# Side-chain substitutions in a minibinder against the ethyl tert-butyl ether degradation protein EthD

This site asks a binder to cover a greasy surface of methionine, leucine and aromatic side chains while accommodating polar groups and exposed backbone alongside it. The target is the ethyl tert-butyl ether degradation protein EthD from Novosphingobium, or possibly one domain of it, and the binder is a helical, 91-residue minibinder. Every structure and outcome here comes from computation, not from an assay.

Target sequence: MVKMRMIALTTPKPGREQEFHDWYNNCHLPELVNQFGFTQASRWELVAKLMGSDTNPYLAIYEWEAEDPMAFLGQMGEAAQSGKLTQSDAQDFGTCYTAVFQALGEPVLPS

Starting binder sequence: EEEEEEEEEERRLARLALLQILFMFIIAGPITAEDIREFVSKFKEETEKGDDPWDIAIEVIEELADKVGGNPNFAKNAKELIKQYIKRYQR

Co-folded model of the target and the binder:
């Protein structure tokens, strides 16, 4: 089993921040987590930026485990054709960053 | 015969790669279930004409890029992902 995370760094359109959050919280995350095989998803807000380029103020993390983690995405793409997913245009897709990461090892926990 | 089986498998692999990318766009938020159905249907129609299924997958990615607009890197990165799938499955 390979542990995976997909991140989405996102920005709401000007003047539509509350609409964006309402869609994400009430529709997008619950619909994805409840209809597909994600182990969990979570949302985060940028509090401080120390280094690097400008970035988006909001982060979503989607997690799953699979023996073939990219094949998982294809299986979910098959299922999504019959899924019921609420769309929103409150997000600025021109500035978003999304990427998929694979675990390099187990989490390091305090002793 | 065997060529036809290899062409069918290549279409299957290209379709799988396309679905993987389309679902990443669903997670990211710019497309819906209806959009994925339209793109998958277009892929099927075009590959049934005998065109290279990897070329068709790239064309569908181009159309996706036009639909979602405004992000300069997603079409580029999605095409690079298709090229990685070609390299992975090319035998």
């Amino acid at each position: 089993m390979v542990k995976m995370r997909m991140i989405a760094l996102t920005t709401p359109k000007p003047g539509r921040e509350q609409e964006f959050h309402d869609w994400y919280n009430n529709c997008h995350l619950p619909e994805l987590v409840n209809q597909f095989g994600f182990t969990q998803a979570s949302r985060w807000e940028l509090v401080a930026k120390l280094m690097g380029s400008d970035t988006n103020p909001y982060l979503a993390i989607y997690e799953w485990e699979a023996e073939d983690p990219m094949a998982f995405l294809g299986q979910m793409g098959e299922a999504a054709q019959s899924g019921k997913l609420t769309q929103s245009d409150a997000q600025d897709f021109g500035t978003c960053y999304t990427a998929v990461f694979q675990a390099l090892g187990e989490p390091v926990l305090p002793s | 015969e065997e060529e036809e089986e290899e062409e069918e498998e290549e279409r299957r692999l290209a379709r799988l790669a396309l679905l993987q990318i389309l679902f990443m766009f669903i997670i990211a938020g710019p497309i819906t279930a209806e959009d994925i159905r339209e793109f998958v249907s277009k892929f099927k129609e075009e590959t049934e004409k005998g065109d290279d299924p990897w070329d068709i997958a790239i064309e569908v990615i181009e159309e996706l890029a036009d639909k979602v607009g405004g992000n300069p890197n997603f079409a580029k990165n999605a095409k690079e992902l298709i090229k990685q799938y070609i390299k992975r499955y090319q035998r």

The binder's first helix initially lies against target Gly74, Gly77 and Glu78 and reaches the hydrophobic side chains of target Met6, Phe36, Phe38 and Leu73. Each trial makes substitutions in the running best, at first the starting design, and is compared with it.

## 1. L19A, I36A and N71Q

Binder Leu19 lies on target Gly74, Gly77 and Glu78, and binder Ile36 on target Gly77, Ala80 and Gln81. Binder Asn71 hydrogen-bonds to the backbone of target Phe93 and Cys96. The ranking is essentially unchanged, and the starting design stays.

Both alanines make less contact, while Gln71 preserves the hydrogen bonds and leans on Phe93. New contacts elsewhere, including binder Ala33 with target Gln81, may offset the losses.

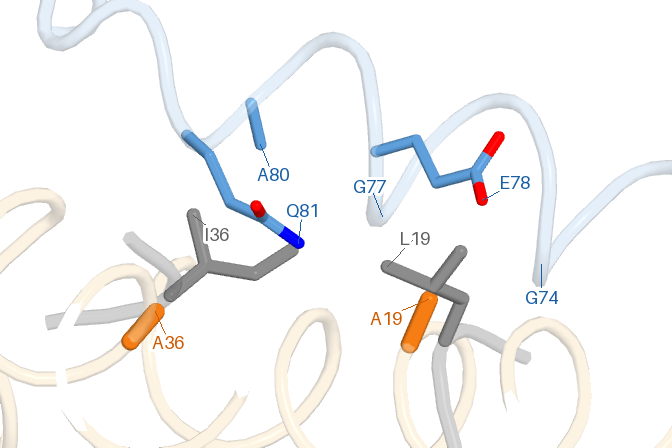
L19A and I36A near target Gly74, Gly77, Glu78, Ala80 and Gln81, with old side chains gray, new ones orange and target residues blue. Dashes in these pictures mark polar contacts in a single prediction; only those that persist from model to model count as bonds in the text.

## 2. L19G and N71L

These substitutions replace binder Leu19, resting on target Gly74, Gly77 and Glu78, and binder Asn71, bonded to the target backbone. The calculation strongly disfavors the pair.

Gly19 only grazes the two target glycines, and Leu71 touches target Phe93 without the hydrogen bonds. Glycine may weaken the binder's helix, and leucine cannot replace an amide's polar interactions. Either could be responsible.

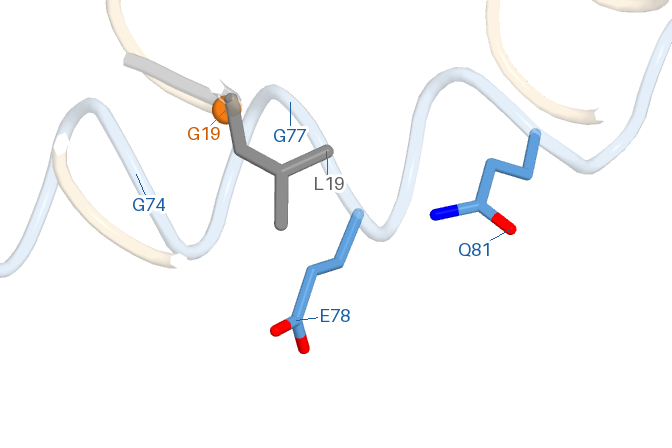
L19G beside target Gly74, Gly77, Glu78 and Gln81.

## 3. E10R, I27V and T32S

Binder Glu10 has no persistent target contact, and binder Thr32 touches target Gln87. Binder Ile27 sits against target Met6, Phe38 and Tyr62, with its backbone hydrogen-bonded to target His28. The combination ranks higher and becomes the running best.

Val27 retains those interactions and adds target Leu32. Ser32 still meets Gln87, and Arg10 stays clear of the target. The smaller branched side chain may seat better in this hydrophobic pocket, although its contribution is not isolated.

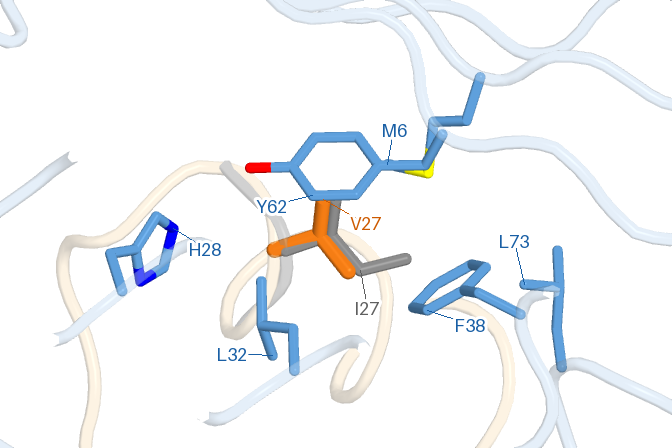
I27V among target Met6, His28, Leu32, Phe38, Tyr62 and Leu73.

## 4. L19M and Q20A

In the running best, binder Leu19 covers target Gly77 and Glu78. Binder Gln20 contacts target Met70 and Leu73 and hydrogen-bonds to the Met70 backbone. The modelled interface improves, and both substitutions are carried forward.

Met19 extends across target Gly74, Gly77, Glu78 and Gln81. Ala20 keeps only Leu73, while binder Tyr85 takes up a hydrogen bond to the Met70 backbone. Flexible methionine plausibly suits the shallow surface left by the glycines, and alanine may ease the helices together.

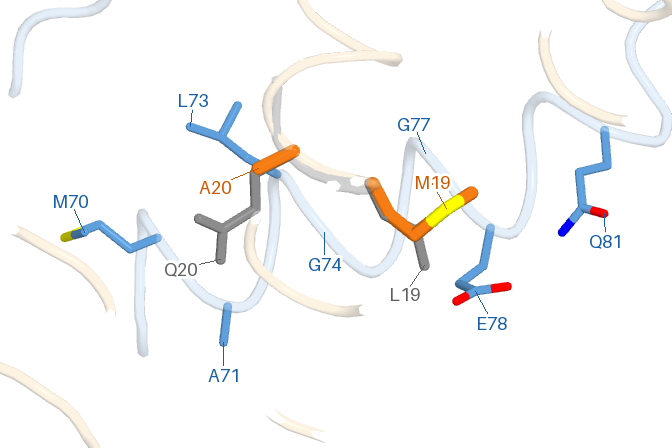
L19M and Q20A beside target Met70, Leu73, Gly74, Gly77, Glu78 and Gln81.

## 5. P30I, K79I and Y89K

Binder Pro30, in a loop, rests on target Phe93, while binder Lys79 has no lasting target contact. Binder Tyr89 hydrogen-bonds to target Asp68 and the backbone of target Ala71. This set is computed to be favorable and becomes the running best.

Ile30 stays on Phe93, Ile79 makes no stable contact, and Lys89 merely brushes target Gln102. Binder Met24 gains target Thr98 and Ala99, and binder Leu16 moves from target Gly74 to Met70. Better nonpolar packing may outweigh the lost hydrogen bonds, including that of binder Asn71 to Phe93, but no single substitution can be credited.

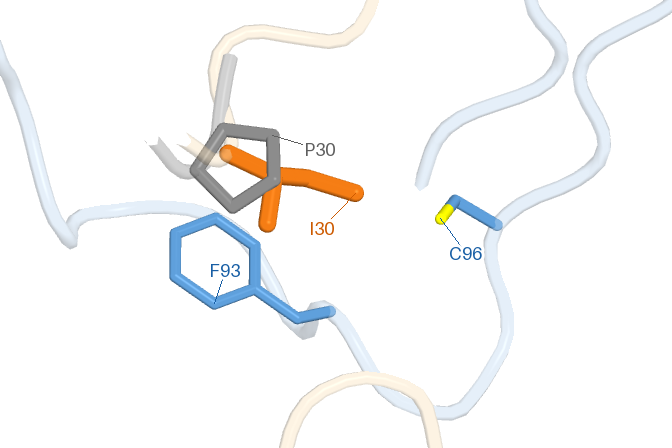
P30I next to target Phe93 and Cys96.

## 6. E2S and F39L

Neither binder Glu2, in the first helix, nor binder Phe39, in the second, consistently touches the target. The variant ranks about level and is not retained.

Ser2 and Leu39 also stay out of the interface, which probably explains the indifference, although binder Lys67 loses its contact with target Phe93.

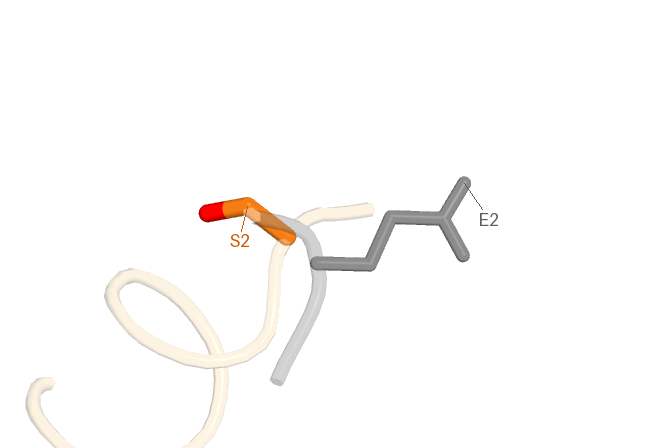
E2S, with no target residue close enough to be drawn.

## 7. R15Q, A33P and V40R

Binder Arg15 forms a salt bridge with target Glu78. Binder Ala33 skims target Ala80, Gln81 and Gly83, and binder Val40 skims Gln81. The calculation shows no clear preference, so the running best stands.

Gln15 hydrogen-bonds to Glu78, Pro33 settles on target Gly83 and Leu85, and Arg40 touches Gln81 and forms its own salt bridge with Glu78. Supplying the positive charge from another helix may compensate for removing Arg15.

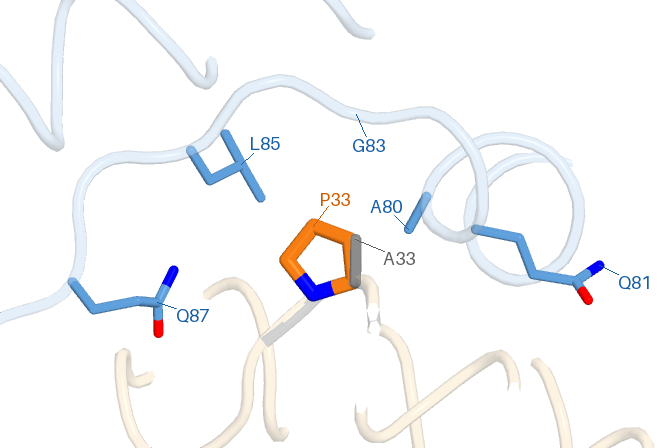
A33P near target Ala80, Gln81, Gly83, Leu85 and Gln87.

## 8. K67I, V68M and K89G

Binder Lys67 lies against target Phe93. Binder Val68 has only glancing contact with target Phe93 and Gly94, as does binder Lys89 with target Gln102. The design ranks lower and is set aside.

Ile67 keeps Phe93, Met68 reaches target Cys96, and Gly89 loses touch. Deeper in the interface, binder Phe23 loses target Met6 and binder Val27 loses target Leu32. The added peripheral packing may disturb the central fit, or glycine may loosen the last helix.

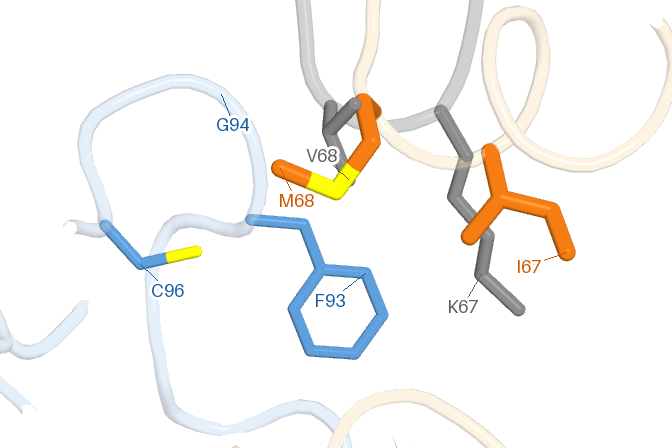
V68M and K67I beside target Phe93, Gly94 and Cys96.

## 9. L16W, M19H and A28T

Binder Leu16 contacts target Met70, and binder Met19 spans target Gly74, Gly77, Glu78 and Gln81. Binder Ala28 touches target Thr98, and its backbone hydrogen-bonds to target Gln91. The modelled interface deteriorates sharply.

Trp16 meets target Ala71 instead of Met70, His19 falls short of Gln81, and the salt bridge from binder Arg15 disappears. Thr28 adds target Cys96 and a hydrogen bond to Thr98. Rigid rings may fit poorly between the helices, though the branched threonine could also contribute.

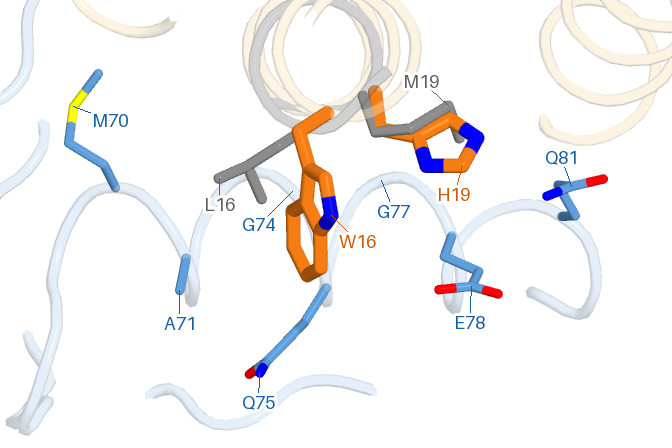
M19H and L16W along target Met70, Ala71, Gly74, Gly77, Glu78 and Gln81.

## 10. R15A, A20S and A28L

Binder Arg15 pairs with target Glu78, Ala20 touches target Leu73, and Ala28 meets target Gln91 and Thr98. Together the substitutions are computed to be unfavorable.

Ala15 offers Glu78 no partner. Ser20 adds a hydrogen bond to the target Gly74 backbone and Leu28 adds target Cys96, but binder Leu16, Met19 and Phe23 each lose a contact. The missing salt bridge and extra bulk at position 28 are both plausible causes.

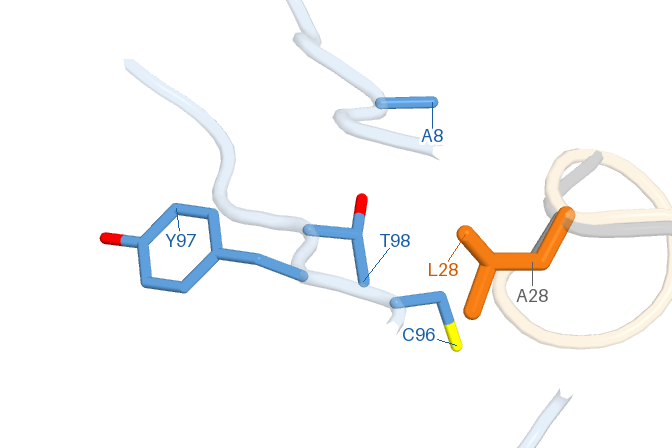
A28L near target Ala8, Cys96, Tyr97 and Thr98.

## 11. R15Q and N71L

Binder Arg15 holds the salt bridge to target Glu78, whereas binder Asn71 no longer has a regular target contact. The pair ranks much lower.

Gln15 scarcely reaches Glu78, and Leu71 scarcely reaches target Phe93. Unlike in trial 7, no Arg40 replaces the charge. N71L also accompanied the large drop in trial 2, so leucine may suit this binder loop poorly, for reasons the contacts do not reveal.

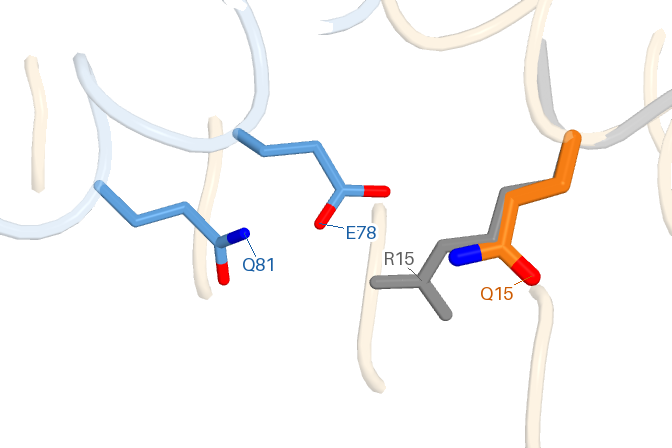
R15Q beside target Glu78 and Gln81.

## 12. A33P and E34K

Binder Ala33 lightly touches target Ala80, Gln81 and Gly83, and binder Glu34 has no sustained contact. The outcome is computed to be neutral, and neither substitution is kept.

Pro33 rests on target Gln81, Gly83 and Leu85, while Lys34 remains outside the interface. Proline is often tolerated at the start of a helix, but as in trial 7 its added contacts bring no evident gain.

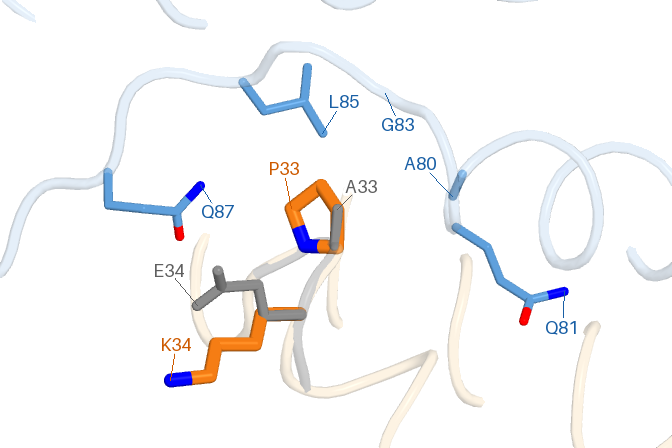
A33P and E34K near target Ala80, Gln81, Gly83, Leu85 and Gln87.

## 13. A28K and A33K

Binder Ala28 adjoins target Gln91 and Thr98, and binder Ala33 sits loosely by target Ala80, Gln81 and Gly83. The double substitution is heavily disfavored by the calculation.

Lys28 pushes in among target Ala8, Cys96, Tyr97 and Thr98, hydrogen-bonding to the backbone of target Leu9 and Tyr97. Lys33 touches target Gln81 and Ser82 and bonds to the Gly83 backbone. Binder Met19, Met24 and Val27 all lose contacts. Enclosing a charge without an acidic partner may cost more than the new bonds return.

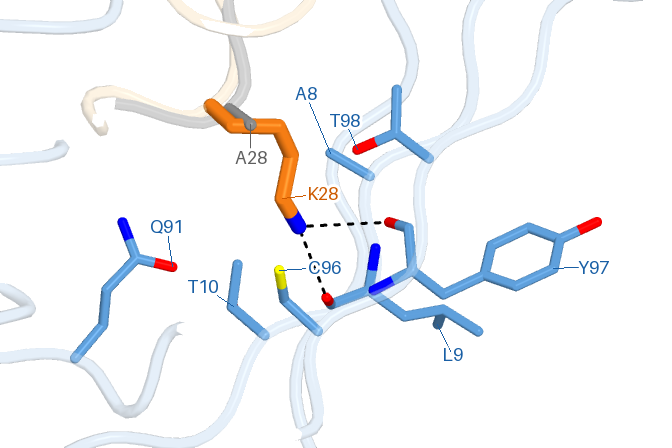
A28K among target Ala8, Leu9, Gln91, Cys96, Tyr97 and Thr98.

## 14. R15Y and R37L

Binder Arg15 pairs with target Glu78, and binder Arg37 lies on target Gln81 and hydrogen-bonds to its backbone. The modelled interface deteriorates.

Tyr15 touches Glu78 and hydrogen-bonds to it and to Gln81, while Leu37 retains only the packing. Neutral side chains probably replace these arginines imperfectly beside an acidic residue, although the two effects cannot be separated.

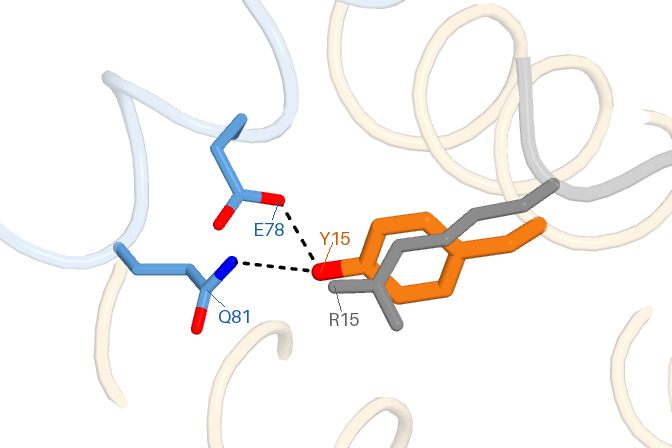
R15Y beside target Glu78 and Gln81.

## 15. F23K, S32T and A33Q

Binder Phe23 nestles among target Met6, Phe36, Phe38, Leu73, Met76 and Gly77. Binder Ser32 touches target Gln87, and binder Ala33 skims target Ala80, Gln81 and Gly83. The result is computed to be strongly unfavorable.

The binder shifts on the target. Lys23 retains only Phe36 and Met76 and bonds to the backbone of target Met76 and Ala79. Thr32 keeps Gln87, and Gln33 bonds to the backbone of target Gly83 and Leu85. A charge in the hydrophobic pocket is the likeliest cause.

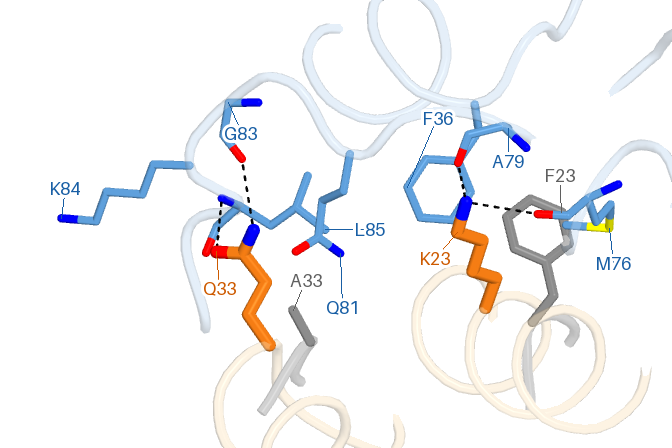
F23K and A33Q with target Phe36, Met76, Ala79, Gly83, Lys84 and Leu85.

## 16. F23M, A28S and K89Q

Binder Phe23 fills the pocket around target Phe36 and Phe38, Ala28 meets target Gln91 and Thr98, and Lys89 brushes target Gln102. The ranking hardly moves, and the running best is unchanged.

Met23 keeps all of the phenylalanine's partners except target Met6. Ser28 hydrogen-bonds to Thr98, and Gln89 remains marginal. The pocket appears to need hydrophobic bulk rather than aromaticity, and serine seems small enough for position 28.

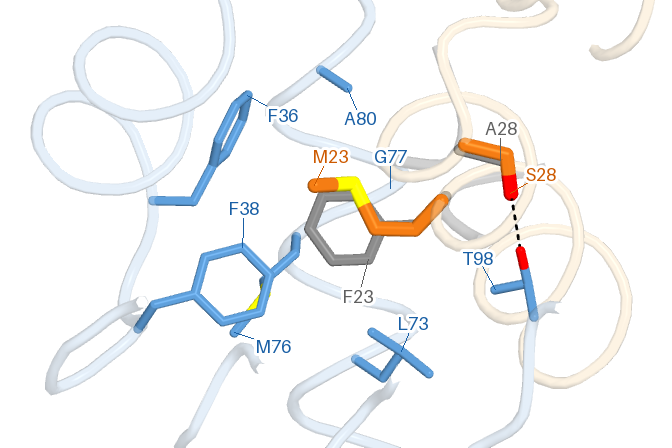
F23M and A28S with target Phe36, Phe38, Leu73, Met76, Gly77 and Thr98.

## 17. L16V and I82V

Binder Leu16 and Ile82, on different helices, both press against target Met70. The calculation disfavors the pair.

Val16 only grazes target Met70, Ala71 and Gly74, and Val82 loses contact. Shortening both side chains probably leaves Met70 less well covered, a loss that a new salt bridge from binder Lys89 to target Asp68 does not appear to repay.

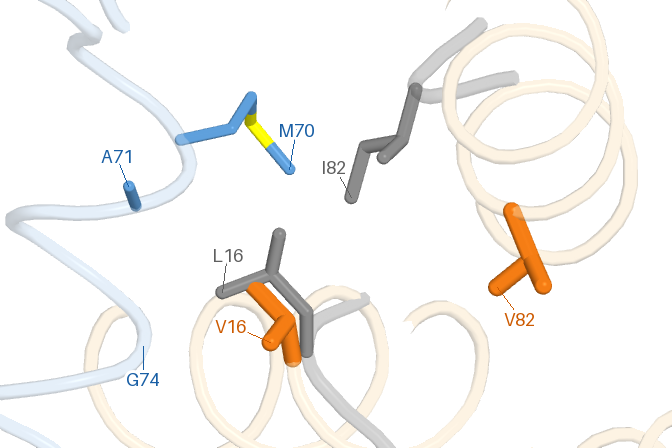
L16V and I82V near target Met70, Ala71 and Gly74.

## The resulting design

The best design overall is that of trial 5, carrying E10R, L19M, Q20A, I27V, P30I, T32S, K79I and Y89K. It ranks far higher than the start, and its interface is predicted with confidence.

Final binder sequence: EEEEEEEEERRRLARLALMAILFMFIVAGIISAEDIREFVSKFKEETEKGDDPWDIAIEVIEELADKVGGNPNFAKNAIELIKQYIKRKQR

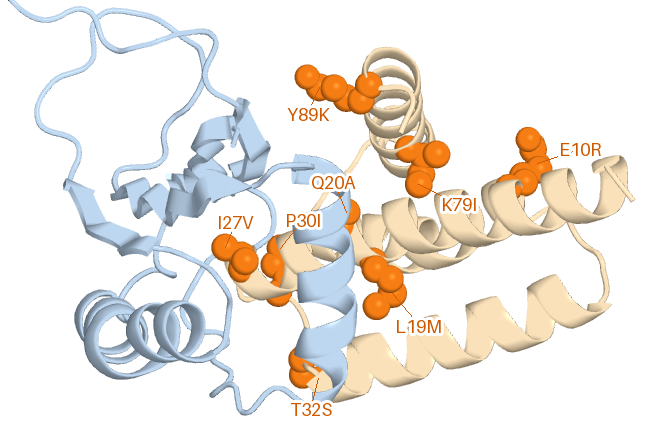
The whole final complex, with the target pale blue, the binder pale orange and side chains that differ from the start as orange spheres.

## What the predictions favor at this site

The predictions favor an interface carried by the binder's first helix. Position 23 takes a large hydrophobic side chain, phenylalanine or methionine, against target Phe36, Phe38 and Leu73. Binder Val27 suits the adjoining pocket, Met24 covers target Met6 and Thr98 to Val100, and Met19 lies along the glycine-bearing target helix beside a small Ala20. Position 28 is best kept to alanine or serine.

Around this core, the calculation favors covering target Met70 with binder Leu16 and Ile82, supported by Tyr85 and Ile86, and placing nonpolar Ile30 on target Phe93. Target Glu78 appears to want a positive partner, supplied by binder Arg15 or possibly by arginine at 40.

The predictions caution against charge at binder positions 23 and 28, bulk at 28, rings at 16 and 19, glycine at 19, leucine at 71, and shortening the side chains around target Met70. Extra peripheral contacts are not reliably favored. Because every trial combines substitutions, these preferences for individual positions remain inferences.